The binder covered a patch of helices and adjoining loops on an HMA domain-containing protein from Archaeoglobales, a surface rich in glycine and other small residues. The binder was an antibody Fv, and its heavy and light chains are each numbered sequentially.

Target sequence: MKVRLELSGLSCGGCIGVVKATLENAGAKVEKITLKEVEIEIEGDVEKYLKAIKEVGYDAKLKGKS

Starting design: VH: EVQLVESGGGLVQPGGSLRLSCAASGFTVSDYVMHWVRQAPGKGLEWVAYILTVVGITYYADSVKGRFTISADTSKNTAYLQMNSLRAEDTAVYYCARALGPKGHNPGIFAYWGQGTLVTVSS VL: DIQMTQSPSSLSASVGDRVTITCRASQSIGNDLAWYQQKPGKAPKLLIYSASTLQSGVPSRFSGSRSGTDFTLTISSLQPEDFATYYCQQSYDSRGLTFGQGTKVEIK

Predicted complex (target, then binder):
């Protein structure tokens, strides 16, 4: 399923790269990402991905599902 | 007093292997992105490898993919570059560098550098 | 890969001169550009990051600016210790960080 996460704490393109790689390592397919938002295709619980983003120094919250 | 000290450079034949070490002090290597950047004699800078150990992220320049492996040992506070299948064009001074910010913040900004270690690949 | 093109490749200048070095990115990189100084036999030193933010301990005669994909390093009044090679580097794509070719600043 596709979910959108609101991102906070990102200030650069390199930061986007870390978030993308973190989500991919956790098993998500990253569809699009900006400093403020990421859209991912996942299986299972979104909390796994929110926790992974926090571990690299950022914050995220669920914005919507589709 | 952030310090980075590279070691393990030397003369090696084509096809050979070397392991470079980057001993860190003044910070914990797992808290930052660590990089290797090289400079061939008389040439510019080339980024080589990137590690963020807290989440196991690694990246490599295309010129070294499949031949070089970056790693870190948190207990020794040391980053490593394992270089296999060495070629003449790998001849360079190899610098260890630490990112500006902790974790994923400013991960591609090389704020602190070691003095470098020379690797010469020659017959 | 994002190509970074510096100009000029070298320049000669006198102490007190205003020096300008430019760097062009092959695509939009926002403000994700750093400048480094390197003296012979030494490691590079970070001068500026995020296009215009001065690193701690770097003299205020150094400044950086951006116009689109064009970036400029300016030394307002060149000092004897500023004779070095300068590199720009994009920090936008962490999967392929790239440097400009370098600009050597020599004494006239």
């Amino acid at each position: 399923m596709k979910v959108r996460l609101e991102l906070s704490g990102l200030s650069c393109g390199g930061c986007i790269g870390v978030v993308k790689a973190t989500l991919e390592n956790a098993g998500a397919k990253v569809e699009k990402i900006t400093l403020k938002e990421v859209e991912i295709e996942i299986e299972g619980d979104v909390e796994k991905y929110l926790k992974a983003i926090k571990e690299v120094g950022y914050d995220a919250k669920l914005k919507g599902k589709s | 007093e952030v310090q980075l000290v590279e070691s393990g450079g030397g003369l090696v034949q084509p096809g050979g292997s070397l392991r470079l070490s980057c001993a860190a002090s003044g910070f914990t290597v797992s808290d930052y992105v660590m990089h290797w950047v090289r400079q061939a004699p008389g040439k510019g800078l080339e980024w080589v490898a990137y590690i963020l150990t807290v989440v196991g992220i690694t990246y490599y320049a295309d010129s070294v993919k499949g031949r070089f492996t970056i790693s870190a040992d948190t207990s020794k506070n040391t980053a490593y570059l394992q270089m296999n299948s060495l070629r003449a064009e790998d001849t360079a001074v190899y610098y260890c560098a630490r990112a500006l910010g902790p974790k994923g913040h400013n991960p591609g900004i090389f704020a602190y550098w070691g003095q470098g270690t020379l690797v010469t690949v020659s017959s | 890969d994002i190509q970074m093109t510096q100009s000029p490749s070298s320049l000669s200048a006198s102490v007190g001169d205003r020096v300008t070095i430019t760097c062009r990115a092959s695509q939009s990189i926002g403000n994700d550009l750093a400048w480094y100084q390197q003296k012979p036999g030494k490691a590079p030193k970070l001068l500026i990051y995020s296009a215009s933010t001065l690193q701690s301990g770097v003299p205020s005669r150094f400044s950086g600016s951006r116009s689109g994909t064009d970036f400029t390093l300016t030394i307002s009044s060149l000092q004897p210790e500023d004779f070095a090679t300068y590199y720009c580097q994009q920090s936008y794509d962490s999967r392929g960080l790239t440097f400009g070719q370098g600009t050597k600043v020599e004494i006239k």

All structures and outcomes described here were computed, and none was confirmed by experiment.

At the start, CDR-H3 lay across target G14, V18 and V56 to Y58, while CDR-H2 met target A21, N25 and V56. The light chain contacted target C12 to G14, and light R95 formed a salt bridge with target E24. Each mutant was made from, and compared with, the best design so far, termed the reference.

## Light D32->Y

In CDR-L1, light D32 rested against target C12 and hydrogen-bonded to the backbone of target G13. Replacing it with tyrosine left computed binding essentially unchanged, and the reference was retained. The tyrosine lay against target S11, C12 and G13, so broader packing may have offset the lost hydrogen bond.

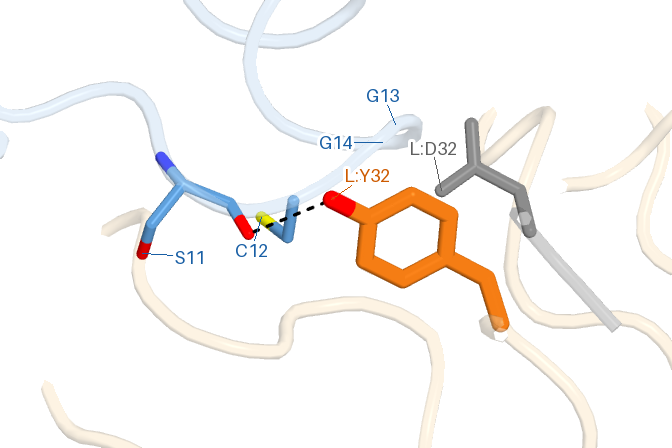
Light D32->Y beside target S11 to G14, with the old side chain gray, the new one orange and target residues blue. Throughout, dashed lines are the polar contacts of just the one model drawn; the description keeps to bonds found in a majority of the models.

## Heavy V54->L and light S94->G

Heavy V54 in CDR-H2 grazed target E55, and light S94 in CDR-L3 grazed target G14. The double mutant came out ahead in the prediction and became the reference. The leucine still only brushed target E55, and the glycine made no lasting contact, leaving the gain unexplained.

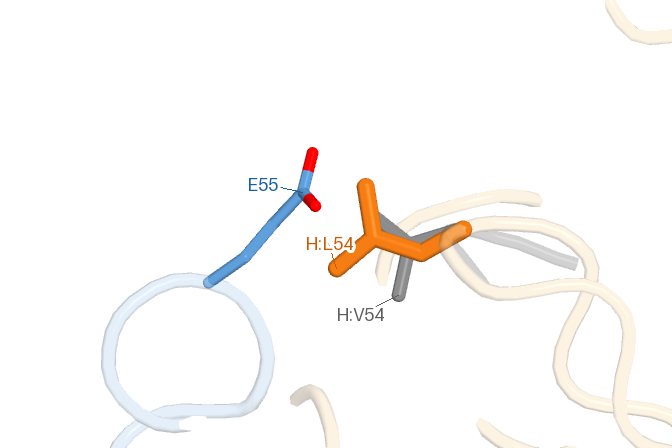
Heavy V54->L near target E55.

## Heavy L54->G, G56->R and G104->I with light D32->N

Heavy G104 in CDR-H3 hydrogen-bonded through its backbone to target Y58 and the backbone of target V56. Heavy L54 and G56 skimmed target E55 and N25, respectively, and light D32 held target C12 and G13. This mutant ranked far worse. It could not be placed reliably on the target, and no single mutation could be blamed.

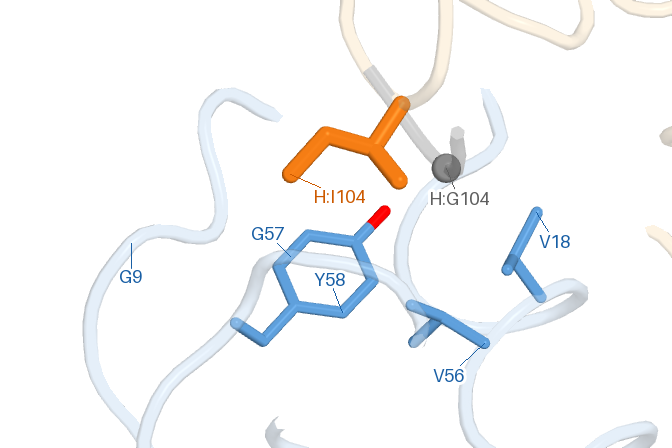
Heavy G104->I among target G9, V18 and V56 to Y58.

## Heavy G104->V

Heavy G104, with its backbone bonds to target V56 and Y58, was next mutated alone. The modelled interaction became much weaker, and no dependable binding geometry emerged. Such a close backbone approach probably left no room for a side chain, or required a conformation that glycine adopts most easily.

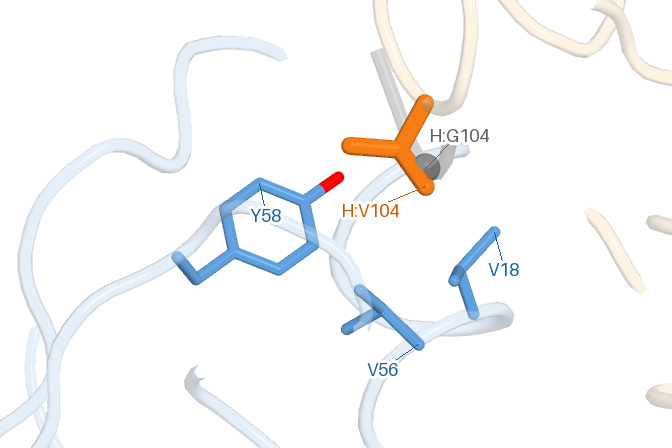
Heavy G104->V with target V18, V56 and Y58.

## Light D32->E

This mutation lengthened the acidic side chain that met target C12 and G13. Computed binding went down. Glutamate kept the contact with target C12 but lost the hydrogen bond to G13, suggesting that reach mattered more than charge.

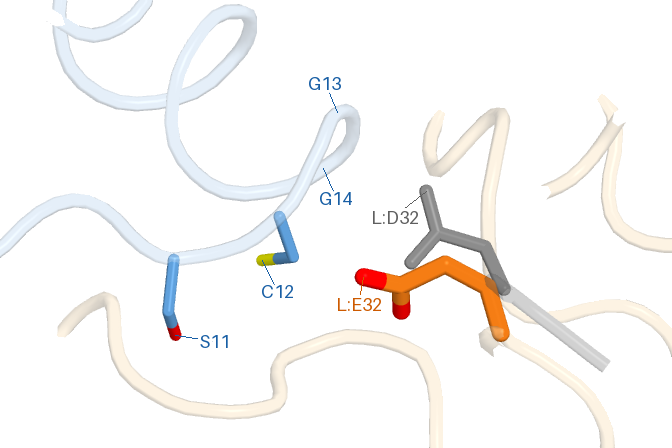
Light D32->E beside target S11 to G14.

## Heavy G104->S and light D32->G

Serine replaced the heavy glycine bonded to target V56 and Y58, while the light side chain facing target C12 and G13 was removed. The mutant fell far behind in the prediction and had no well-defined placement. Even serine may have been too large at heavy 104, although the light mutation could also have been responsible.

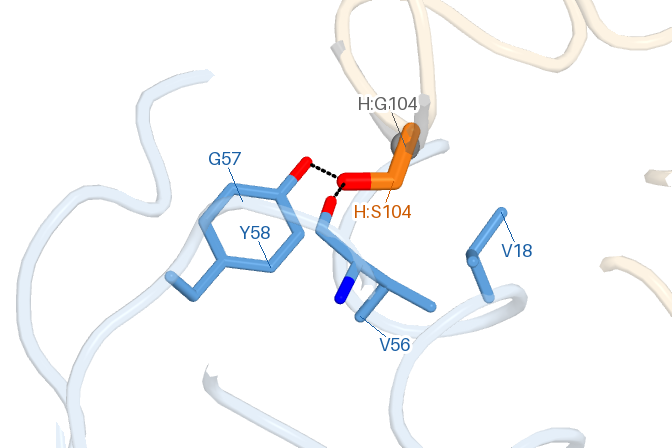
Heavy G104->S with target V18 and V56 to Y58.

## Heavy G104->L and P107->K

Both mutations lay in CDR-H3, where heavy G104 bonded to target V56 and Y58 and heavy P107 sat on target G14 and V18. The result was expected to be a much weaker binder, and its position on the target was uncertain. Loss of the glycine may have sufficed, though lysine also seemed ill suited to a nonpolar site.

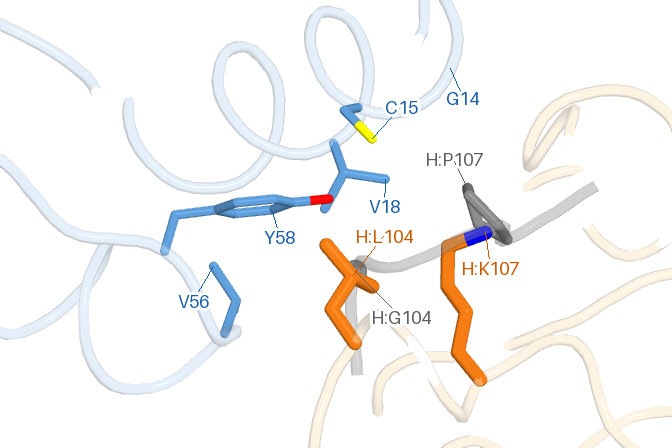
Heavy G104->L and P107->K near target G14, C15, V18, V56 and Y58.

## Light D32->Q

A longer, neutral amide replaced the aspartate contacting target C12 and G13. The mutant ranked worse. Like glutamate, glutamine touched target C12 without bonding to G13, and a new contact between heavy Y59 and target A21 apparently did not compensate.

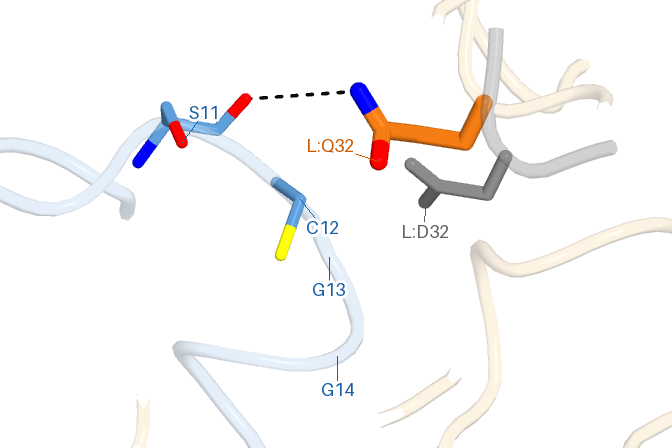
Light D32->Q beside target S11 to G14.

## Heavy L52->D

Heavy L52 in CDR-H2 only just reached target V18 and V56. With aspartate there, computed binding dropped sharply, and no convincing complex was obtained. Burying a charge beside these valines would probably have cost hydration without supplying a polar partner.

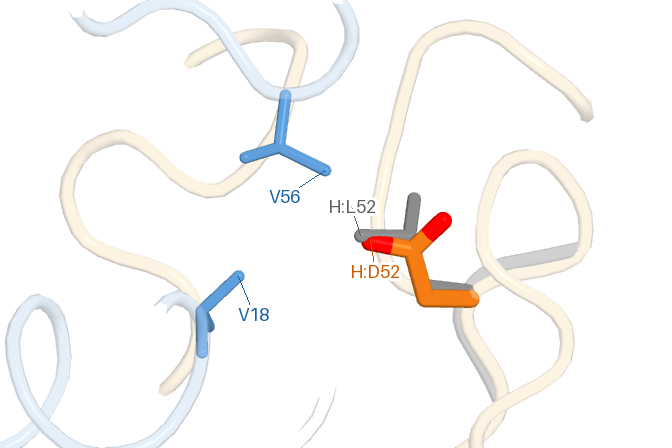
Heavy L52->D, superimposed on the reference pose, near target V18 and V56.

## Heavy V55->I, K103->Y and N106->Y with light R95->Y

Heavy V55 and K103 both leaned on target V56, and the backbone of heavy V55 bonded to target N25. Heavy N106 brushed target C15, while light R95 lay near the similarly charged target K20. Mutating all four made the modelled interaction far weaker. Without a reliable structure, the cause remained unresolved.

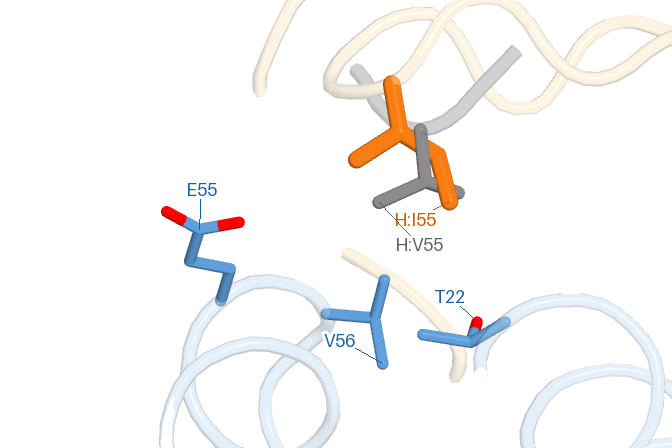
Heavy V55->I near target T22, E55 and V56.

## Heavy V55->K and H105->L

Heavy V55 contacted target N25 and V56, whereas heavy H105 covered target G57 and Y58 and hydrogen-bonded to the G57 backbone. This pair of mutations ranked much worse. Lysine formed a salt bridge with target E55 and heavy L52 gained packing against target V56, but the valine's contacts disappeared and heavy L105 made no stable contact. The gains apparently could not replace those anchors.

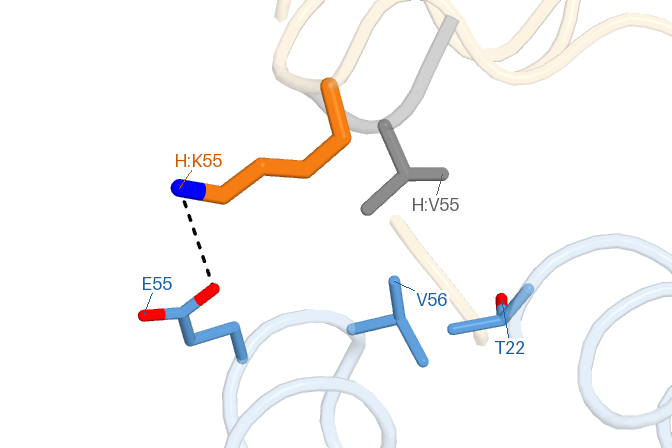
Heavy V55->K near target T22, E55 and V56.

## Heavy L52->F

An aromatic ring replaced the leucine that skimmed target V18 and V56. The mutant was expected to be a stronger binder and was carried forward as the reference. Phenylalanine packed against both valines, and heavy V55 gained contact with target T22. Taken with the aspartate result, this suggested a hydrophobic space that leucine had underfilled.

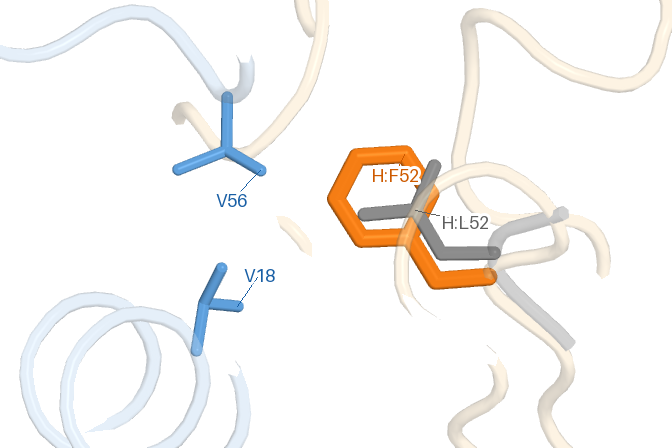
Heavy L52->F with target V18 and V56.

## Heavy G56->Y, I57->F and Y59->D with light D32->E

In CDR-H2, heavy I57 rested on target A21, heavy G56 grazed target N25, and heavy Y59 grazed target G17 and A21. Light D32 held target C12 and G13. Computed binding fell steeply. The new rings added no contacts, heavy D59 disengaged, and light E32 again lacked the bond to target G13. Heavy H105 also lost a backbone hydrogen bond to target Y58, and heavy P107 its packing against target G14. The glutamate, unfavorable alone earlier, probably contributed.

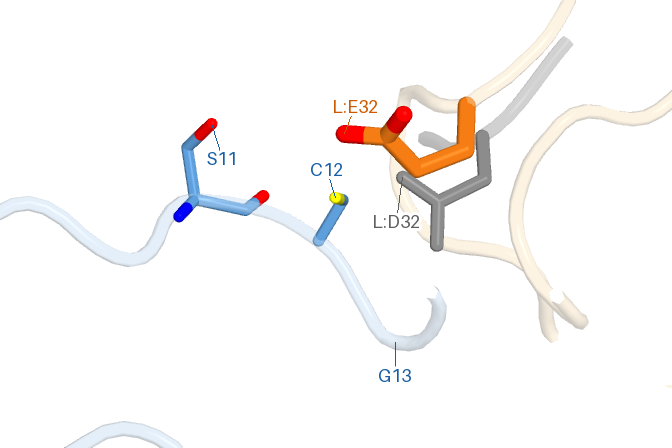
Light D32->E beside target S11, C12 and G13.

## Heavy F52->M and K103->Y with light D32->Y and Y92->N

Heavy F52 covered target V18 and V56, the latter shared with heavy K103. Light D32 met target C12 and G13, while light Y92 lay on target G13 and bonded backbone to backbone with target G14. The mutant came out far behind in the prediction, with no trustworthy placement. Light D32->Y had been tolerated alone, which pointed tentatively to the other mutations or their combination.

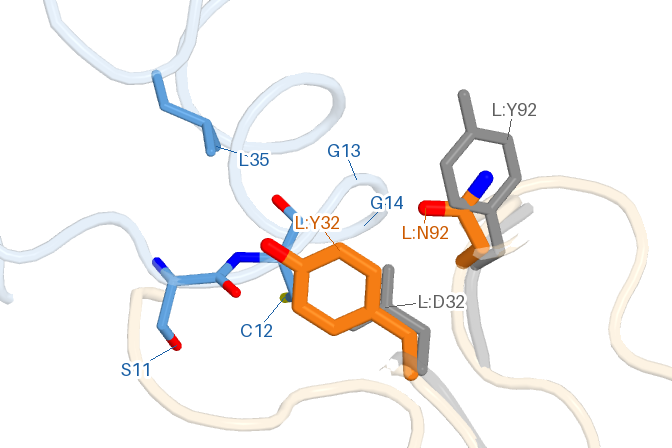
Light D32->Y and Y92->N, superimposed on the reference pose, near target S11 to G14.

## Light D32->M

Methionine removed the carboxylate that met target C12 and G13. The modelled interaction weakened greatly. The new side chain touched target S11 and C12 but not G13. Packing was also lost between light Y92 and target G13 and between heavy V55 and target V56, as was the backbone bond from heavy H105 to target Y58, suggesting a disturbance across the interface.

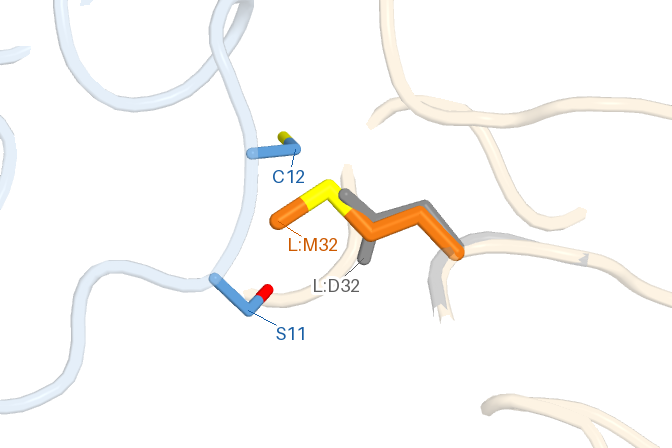
Light D32->M near target S11 and C12, with the reference binder superimposed on the new pose.

## Heavy V33->I and T58->I with light R95->K and G96->R

None of these residues, in CDR-H1, CDR-H2 and CDR-L3, consistently touched the target in the reference. The mutant ranked better and became the new reference. Heavy I33 brushed target V18 and light K95 approached the like charge of target K20, while the other two made no regular contact. Heavy V55 lost contact with target T22, and heavy H105 its backbone bond to target Y58. These changes did not explain the gain.

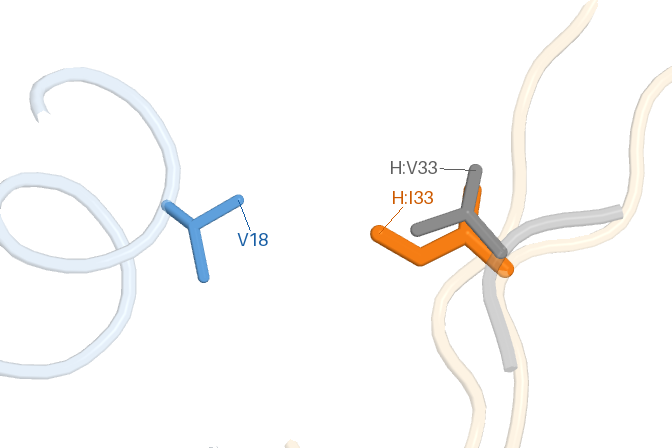
Heavy V33->I near target V18.

## The resulting design and the target's preferences

The last mutant was the best design overall: VH: EVQLVESGGGLVQPGGSLRLSCAASGFTVSDYIMHWVRQAPGKGLEWVAYIFTLVGIIYYADSVKGRFTISADTSKNTAYLQMNSLRAEDTAVYYCARALGPKGHNPGIFAYWGQGTLVTVSS VL: DIQMTQSPSSLSASVGDRVTITCRASQSIGNDLAWYQQKPGKAPKLLIYSASTLQSGVPSRFSGSRSGTDFTLTISSLQPEDFATYYCQQSYDGKRLTFGQGTKVEIK

It carried heavy V33->I, L52->F, V54->L and T58->I, with light S94->G, R95->K and G96->R. It ranked far better than the start, although its interface was predicted with only moderate confidence.

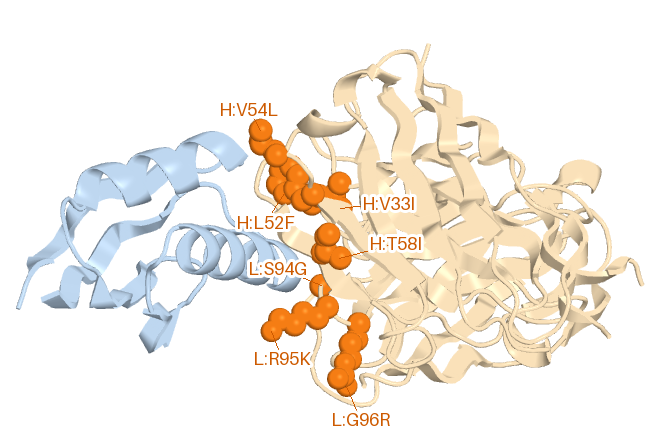
The final complex, with the target pale blue, the binder pale orange and side chains differing from the start as orange spheres.

The predictions favored close backbone contact surrounded by nonpolar packing. Against target V18 and V56, they preferred phenylalanine at heavy 52, the only gain isolated by a single mutation. Beside target V56 and Y58, they favored glycine at heavy 104. At light 32, they favored a side chain that engaged target G13, either aspartate by hydrogen bonding or tyrosine by packing.

Nonpolar heavy V55, I57 and P107, together with heavy K103 and the hydrogen-bonding heavy H105 and light Y92, carried most of the remaining interface. These were mutated only in combination, so the case for keeping each was less certain. The predictions argued against aspartate at heavy 52, any tested replacement of heavy G104, and long, flexible side chains at light 32.